Reading a nanobody's interface with a sulfur carrier protein

Our target is the molybdopterin synthase sulfur carrier subunit from Chloroflexota: MEIKVHLFSILGDLLPAEARRGQATVSLSDGATVGDLLRQLGVDRRLGCQADEVVPRAGWQVTVNDRYEADPGRVLHDGELVRIFPPVAGG

We start from this nanobody: EVQLVESGGGVVQPGGSLRLSCVASRILPSDHRMAWYRQTPGNQRDWLATIITPDAMIYADSVKGRFTVSRDNAKNTVYLQMNSLRPEDTALYYCRDDDDKYWGQGTLVTVSS

Predicted complex (target, then binder):
Amino acid sequence: MEIKVHLFSILGDLLPAEARRGQATVSLSDGATVGDLLRQLGVDRRLGCQADEVVPRAGWQVTVNDRYEADPGRVLHDGELVRIFPPVAGG
Amino acid sequence: EVQLVESGGGVVQPGGSLRLSCVASRILPSDHRMAWYRQTPGNQRDWLATIITPDAMIYADSVKGRFTVSRDNAKNTVYLQMNSLRPEDTALYYCRDDDDKYWGQGTLVTVSS
């Protein structure tokens, strides 16, 4: 399946340099979750925490199709859009 | 020091397929992002695909659905499967380690009608 991602701030470095403005489409195995996506992109390593901690904690916010998502177990479907926002004001 | 060597290029008809290989001279860290680029004369290298993990790949729109990147960490090899080739895919194809910033020397693909 293909997932559209928009990784803000320092997380944009996880994408190829040619990925414009931190945006790319990622090919994942069917049935992958939000937590799986974050882990496979290396968000956990970049932030120094577990992928399931990023979603509910650490001040970073995740949306799926422009709706806030707090459950790293949320199953993703082909064509969905995941955005990851940095901590506000403390960025 | 790591050297990357591409192979598998050649001459192919439109609609045909090729599989490119990129072999590293030493064990690549399994967490290194590996990428394929191509270059036509007089132009910058165009990014084609990146493999972050065996299960996470990112493709340029121009090759999505036709090209597939994969890796075999046990063989220190990255592959690019190219299907439905078109004359505009004619280029020199490069492998790159995006984390250590090493480039291969390239392998030529010619798609001729």
């Amino acid at each position: 399946m293909e997932i559209k991602v928009h990784l803000f701030s320092i997380l944009g470095d996880l994408l190829p340099a040619e990925a414009r403005r931190g945006q790319a489409t990622v090919s994942l195995s069917d049935g992958a979750t939000v937590g799986d996506l974050l882990r496979q992109l290396g968000v956990d390593r970049r932030l120094g925490c577990q992928a399931d901690e990023v979603v509910p904690r650490a001040g970073w916010q995740v949306t799926v199709n422009d709706r806030y998502e707090a459950d790293p177990g949320r199953v993703l479907h082909d064509g969905e859009l995941v955005r990851i926002f940095p901590p506000v004001a403390g960025g | 020091e790591v050297q990357l060597v591409e192979s598998g290029g050649g001459v192919v008809q439109p609609g045909g397929s090729l599989r490119l290989s990129c072999v590293a001279s030493r064990i690549l860290p399994s967490d290194h992002r590996m990428a394929w680029y191509r270059q036509t004369p007089g132009n910058q290298r165009d990014w084609l695909a990146t493999i972050i993990t065996p299960d996470a790949m990112i493709y340029a729109d121009s090759v999505k659905g036709r090209f597939t990147v994969s890796r075999d960490n046990a063989k220190n090899t990255v592959y690019l499967q190219m299907n439905s080739l078109r004359p505009e895919d004619t280029a020199l194809y490069y492998c790159r380690d995006d984390d250590d910033k090493y480039w291969g020397q390239g392998t030529l693909v010619t798609v001729s009608s």

Numbering runs sequentially along each chain, without an antibody scheme. The binder's CDR2 supplies most contacts: T50 rests on target P16, I52 on target L41, T53 and A56 on target Q40, and I58 on target P16, A24 and V26. Binder M57 pairs backbone to backbone with the target's strand at S27. In CDR1, R33 hydrogen-bonds to the target backbone at D13 and L14. In the framework, Y37 hydrogen-bonds to target E18, and W47 lies against target P16 and E18.

Every structure here, and every verdict on binding, is computed rather than measured. Each variant changes the binder and is compared with the current lead, initially the starting design.

Does T to S at position 53 increase binding, decrease it or leave it unchanged? Predicted binding increases. Serine keeps threonine's contact with target Q40 and adds a hydrogen bond to its backbone, perhaps because losing the methyl lets the hydroxyl turn. This becomes the current lead.

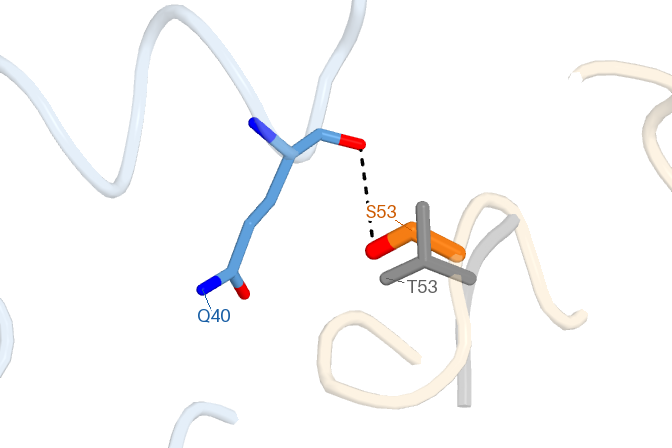
T to S at position 53 beside target Q40, with the old side chain gray, the new one orange and target residues blue. Throughout, dashed lines are the polar contacts of just the one model drawn; some don't hold up in repeat predictions, and the text doesn't count them.

Good or bad for binding: D to I at position 31 with R to Q at position 33? Very bad, by prediction. Binder D31 lay against target R45, and R33 bonded to the target backbone; the variant has no reliable placement. Glutamine may be too short to replace arginine, but either change could be responsible.

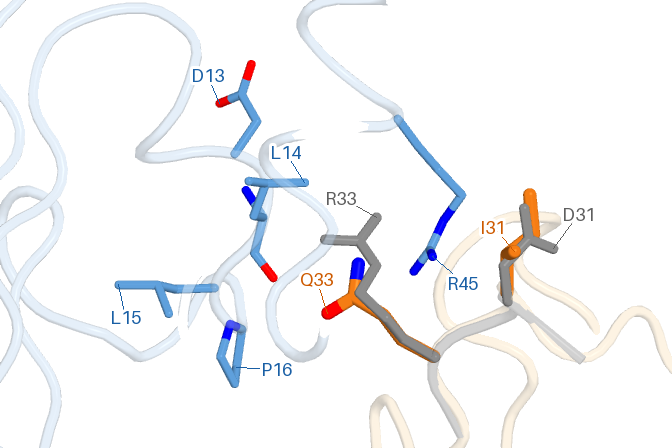
D to I at position 31 and R to Q at position 33, overlaid on the earlier pose near target D13, L14 and R45.

How does binding shift, if at all, with R to Q at position 33 and D to N at position 55? It is predicted to fall sharply, leaving the pose uncertain. Binder D55 only grazed target S27 to S29 and Q40, so suspicion falls on the repeated loss of R33, whose positive tip suits backbone carbonyls.

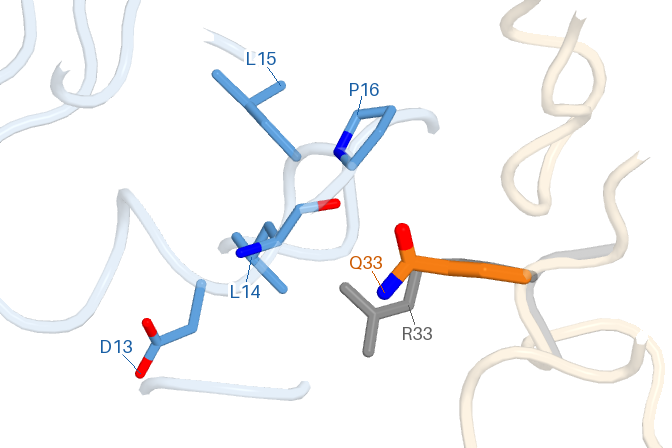
R to Q at position 33, overlaid on the earlier pose near target D13 to P16.

Is D to A at position 55 with A to I at position 56 beneficial, detrimental or neutral? Strongly detrimental in the model, with no dependable pose. Binder A56 sat against target Q40, where isoleucine may not fit, though losing the polar group at 55 could also matter.

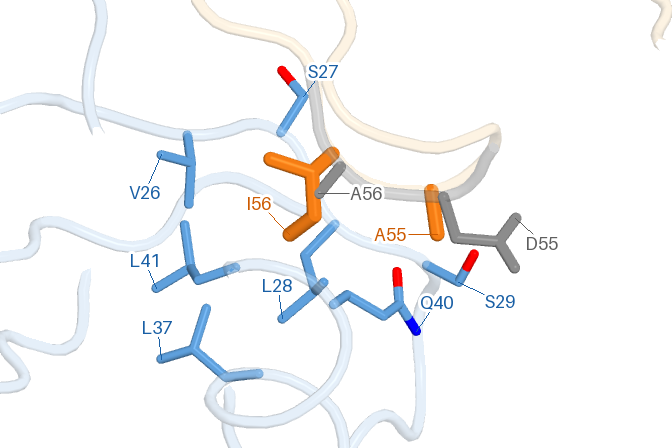
D to A at position 55 and A to I at position 56, near target V26 to S29 and Q40.

Does A to T at position 56 with Y to F at position 59 damage binding? It does; predicted binding suffers badly, and no convincing complex emerges. Binder Y59 merely brushed target S27, so a branched side chain at 56 crowding target Q40 seems the likelier cause.

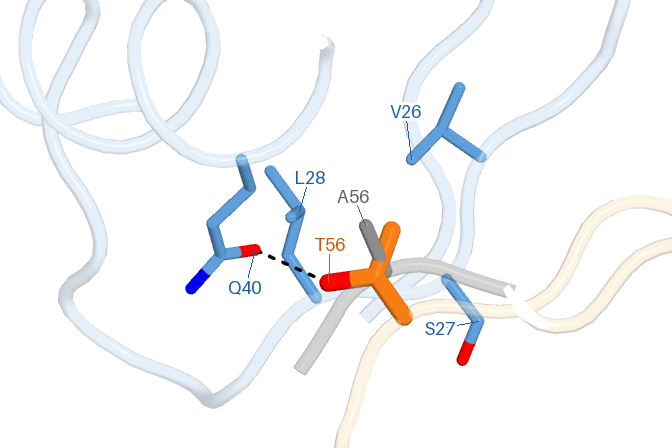
A to T at position 56, near target V26 to L28 and Q40.

S to R at position 53 with Y to F at position 59 would impair recognition: true? True, predicted recognition weakens. Arginine still touches target Q40 but moves the backbone hydrogen bond to target R39, and brings positive charge near target R45, a plausible source of repulsion. Binder F59 only skims target T25 and S27. We keep S53 and Y59.

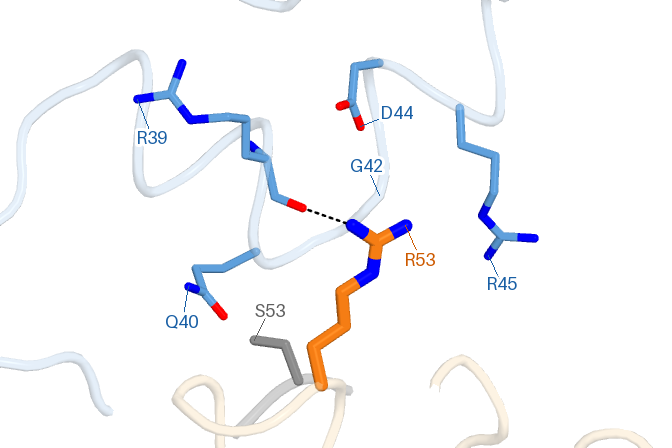
S to R at position 53, near target R39, Q40 and R45.

Is binding increased, decreased or unchanged by I to F at position 52 with D to N at position 55? Increased, the model says. Isoleucine touched target L41, while the broader ring also covers Q40. Asparagine turns a glancing contact into a hydrogen bond with target S29, and its backbone bonds to Q40. These gains apparently outweigh losing binder T50's contact with target P16 and binder S53's hydrogen bond. Both changes enter the current lead, sharing the credit.

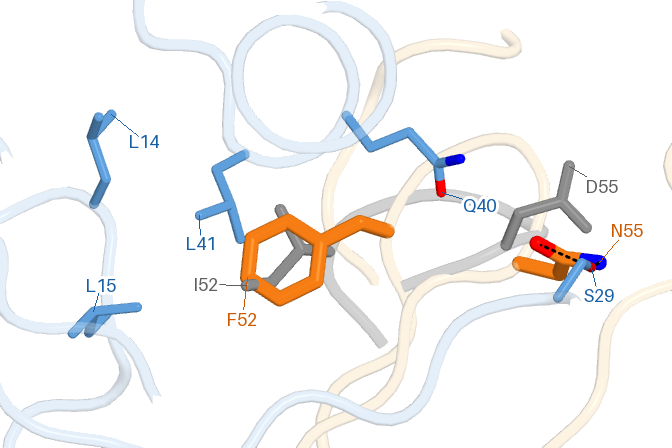
I to F at position 52 and D to N at position 55, near target S29, Q40 and L41.

Is R to D at position 33 with N to D at position 55 good or bad? Very bad for predicted binding, with no trustworthy pose. Binder N55 had bonded to target S29 and Q40, but earlier leads managed with aspartate there. The stronger suspect is position 33, since aspartate cannot donate arginine's hydrogen bonds to the target backbone.

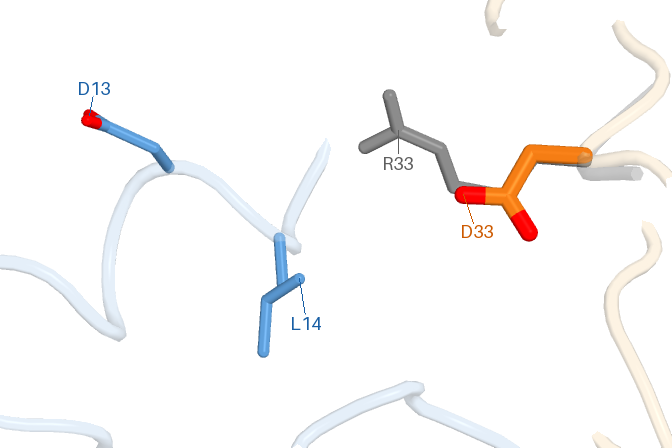
R to D at position 33, overlaid on the earlier pose near target D13 and L14.

Which way, if any, does F to W at position 52 move binding? Steeply downward, as computed. Phenylalanine fitted against target Q40 and L41, whereas the tryptophan variant cannot be placed with confidence. Its double ring probably exceeds the space available.

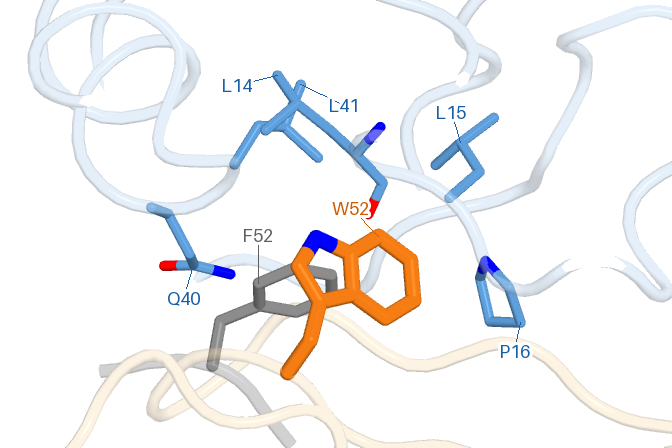
F to W at position 52, near target L14, Q40 and L41.

Which label suits P to Q at position 54 with I to L at position 58: beneficial, detrimental or neutral? Detrimental, severely so in prediction, and the pose becomes unreliable. Binder P54 rested on target Q40, and I58 on target A24 and V26. Losing proline may loosen the turn, or leucine's different branching may fit the strand poorly.

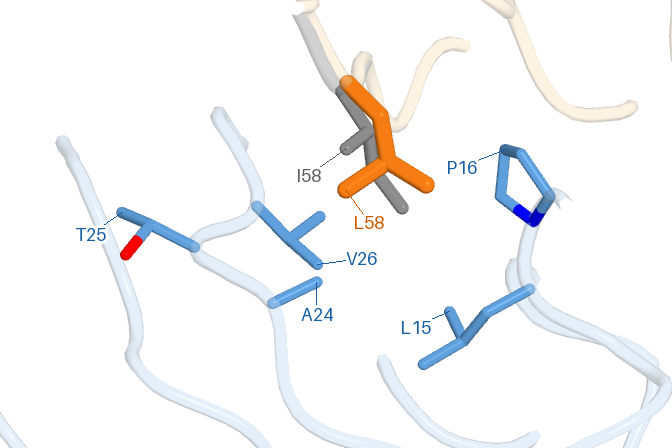
I to L at position 58, near target P16, A24 and V26.

Does R to Y at position 33 harm binding? It does; modelled binding drops heavily, without a credible pose. This change stands alone, so position 33 clearly matters. A rigid, neutral ring presumably cannot reproduce arginine's bonds to the target backbone at D13 and L14.

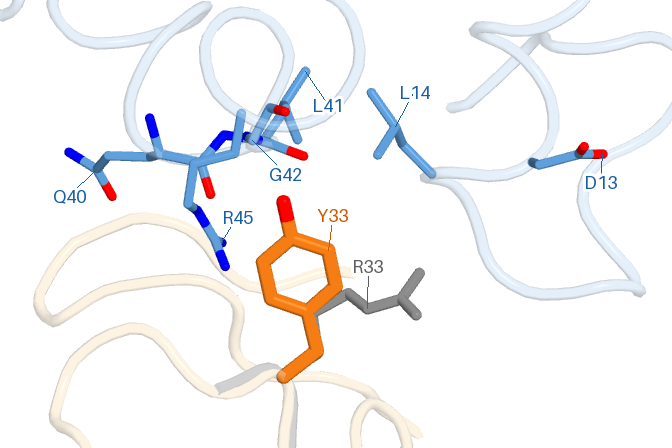
R to Y at position 33, overlaid on the earlier pose near target D13, L14 and R45.

Is it true that F to Y at position 52 with I to V at position 58 impairs recognition? Not true; predicted recognition improves. Tyrosine keeps the ring against target Q40 and L41 and adds a hydrogen bond to the target backbone at L14. Valine keeps target V26 and trades A24 for P16. The new bond is an appealing explanation, though untested alone. Both changes are carried forward.

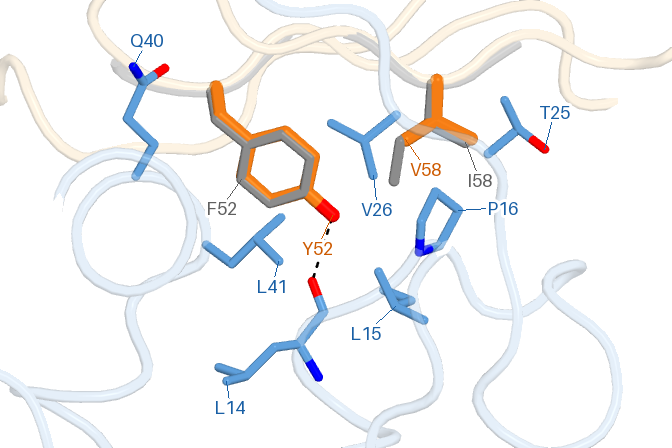
F to Y at position 52 and I to V at position 58, near target L14, P16, V26, Q40 and L41.

Does N to S at position 55 with M to P at position 57 raise, lower or preserve binding? It greatly lowers predicted binding, and the placement is doubtful. Proline lacks a backbone NH and could break the pairing binder M57 made with target S27. Serine may also fall short of target S29, which asparagine reached.

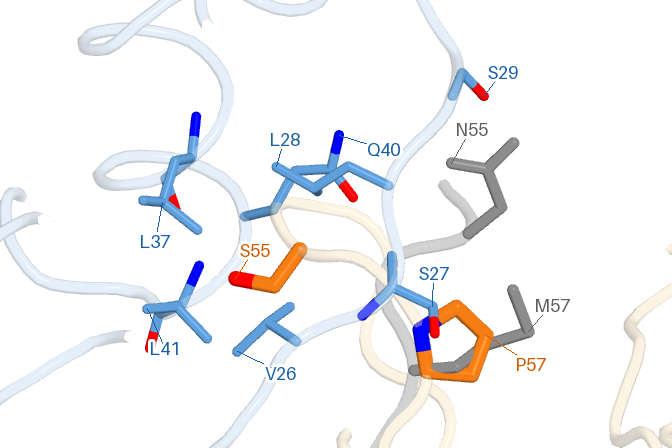
N to S at position 55 and M to P at position 57, overlaid on the earlier pose near target S27, S29 and Q40.

Good or bad: P to D at position 54 with N to H at position 55? Very bad in the calculation, which finds no secure pose. Proline's contact with target Q40 and asparagine's bond to target S29 are both at stake. Losing proline again coincides with failure, but the bulkier histidine could equally disturb the turn.

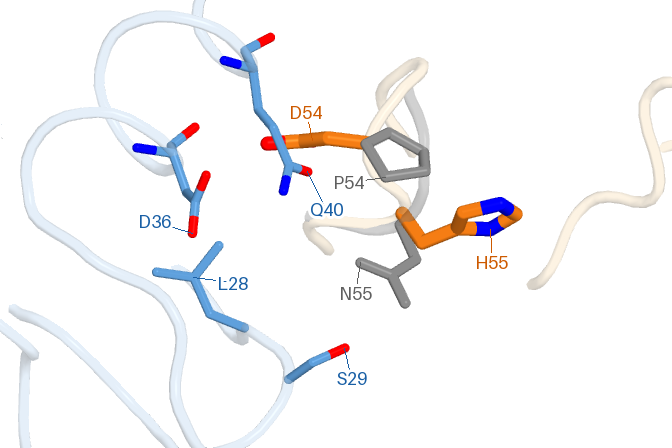
P to D at position 54 and N to H at position 55, overlaid on the earlier pose near target S29, D36 and Q40.

Can you tell how binding shifts with S to N at position 53 and V to I at position 58? It shifts upward in prediction. Position 53 only grazes target Q40, before and after. Isoleucine keeps target P16 and V26 and regains A24, so fuller hydrophobic contact may explain the gain. The pair joins the current lead.

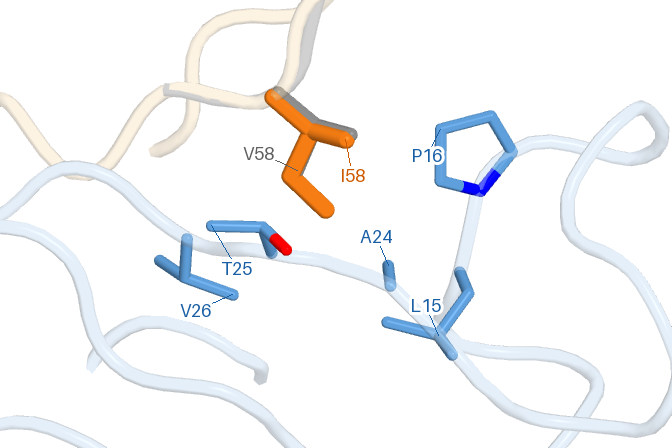
V to I at position 58, near target P16, A24 and V26.

Beneficial, detrimental or neutral: D to F at position 31 with N to D at position 55? About neutral, as modelled. Binder D31's salt bridge with target R45 disappears, and phenylalanine finds no lasting partner. Aspartate at 55 keeps the bonds to target S29 and Q40 and adds a side-chain bond to Q40. The effects may cancel, or both be small. The current lead stays.

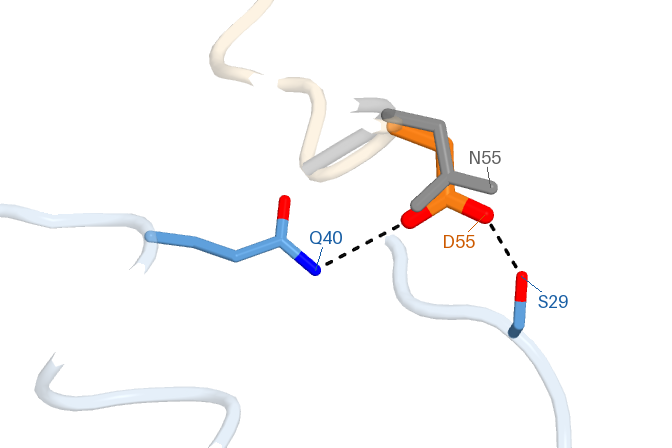
N to D at position 55, beside target S29 and Q40.

Does N to D at position 53 damage binding? It does; predicted binding suffers, so asparagine stays. Both residues scarcely reach target Q40, and the contacts don't explain the loss.

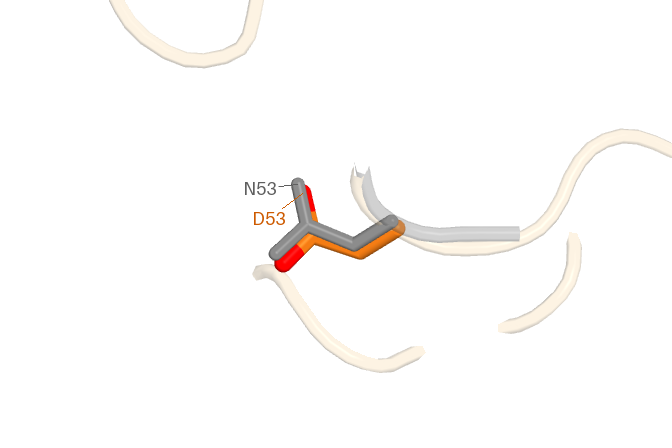
N to D at position 53, with no target residue close enough to draw.

True or false: D to S at position 31 impairs recognition? False; predicted recognition holds roughly steady. Serine still touches target R45 but cannot form aspartate's salt bridge, which suggests the bridge contributes little. The current lead keeps D31.

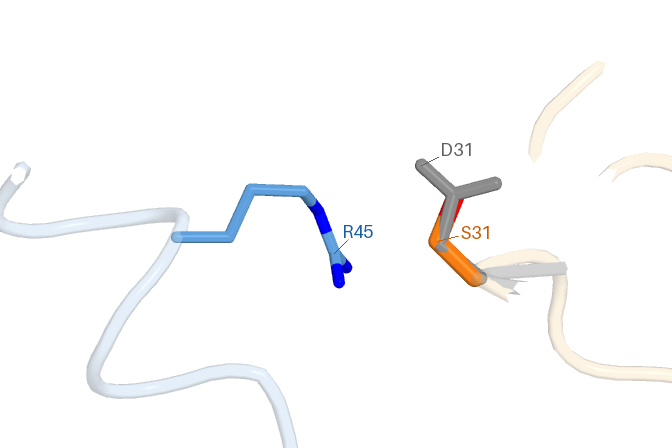
D to S at position 31, beside target R45.

The best design overall carries I to Y at position 52, T to N at position 53 and D to N at position 55. Its predicted binding is far better than the starting design's, and its interface is modelled with confidence: EVQLVESGGGVVQPGGSLRLSCVASRILPSDHRMAWYRQTPGNQRDWLATIYNPNAMIYADSVKGRFTVSRDNAKNTVYLQMNSLRPEDTALYYCRDDDDKYWGQGTLVTVSS

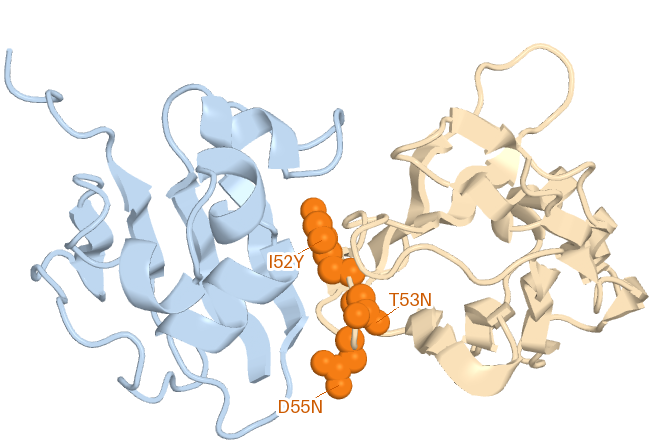
The final complex, with the target pale blue, the binder pale orange and side chains that differ from the start as orange spheres.

So what does this target want? The predictions favor arginine at binder position 33, bonding to the target backbone at D13 and L14, and a single aromatic ring at 52 against target Q40 and L41, with tyrosine also reaching the L14 backbone. They favor asparagine or aspartate at 55 for target S29, a backbone at 57 free to pair with target S27, and isoleucine at 58 over target P16, A24 and V26, alongside binder W47 and T50. Position 53 does best with a modest, neutral polar side chain, while 31 is tolerant.

The predictions argue against replacing binder R33, placing tryptophan at 52 or putting charge at 53. On evidence from paired changes only, they also discourage losing proline at 54, enlarging alanine at 56, and using proline at 57 or leucine at 58.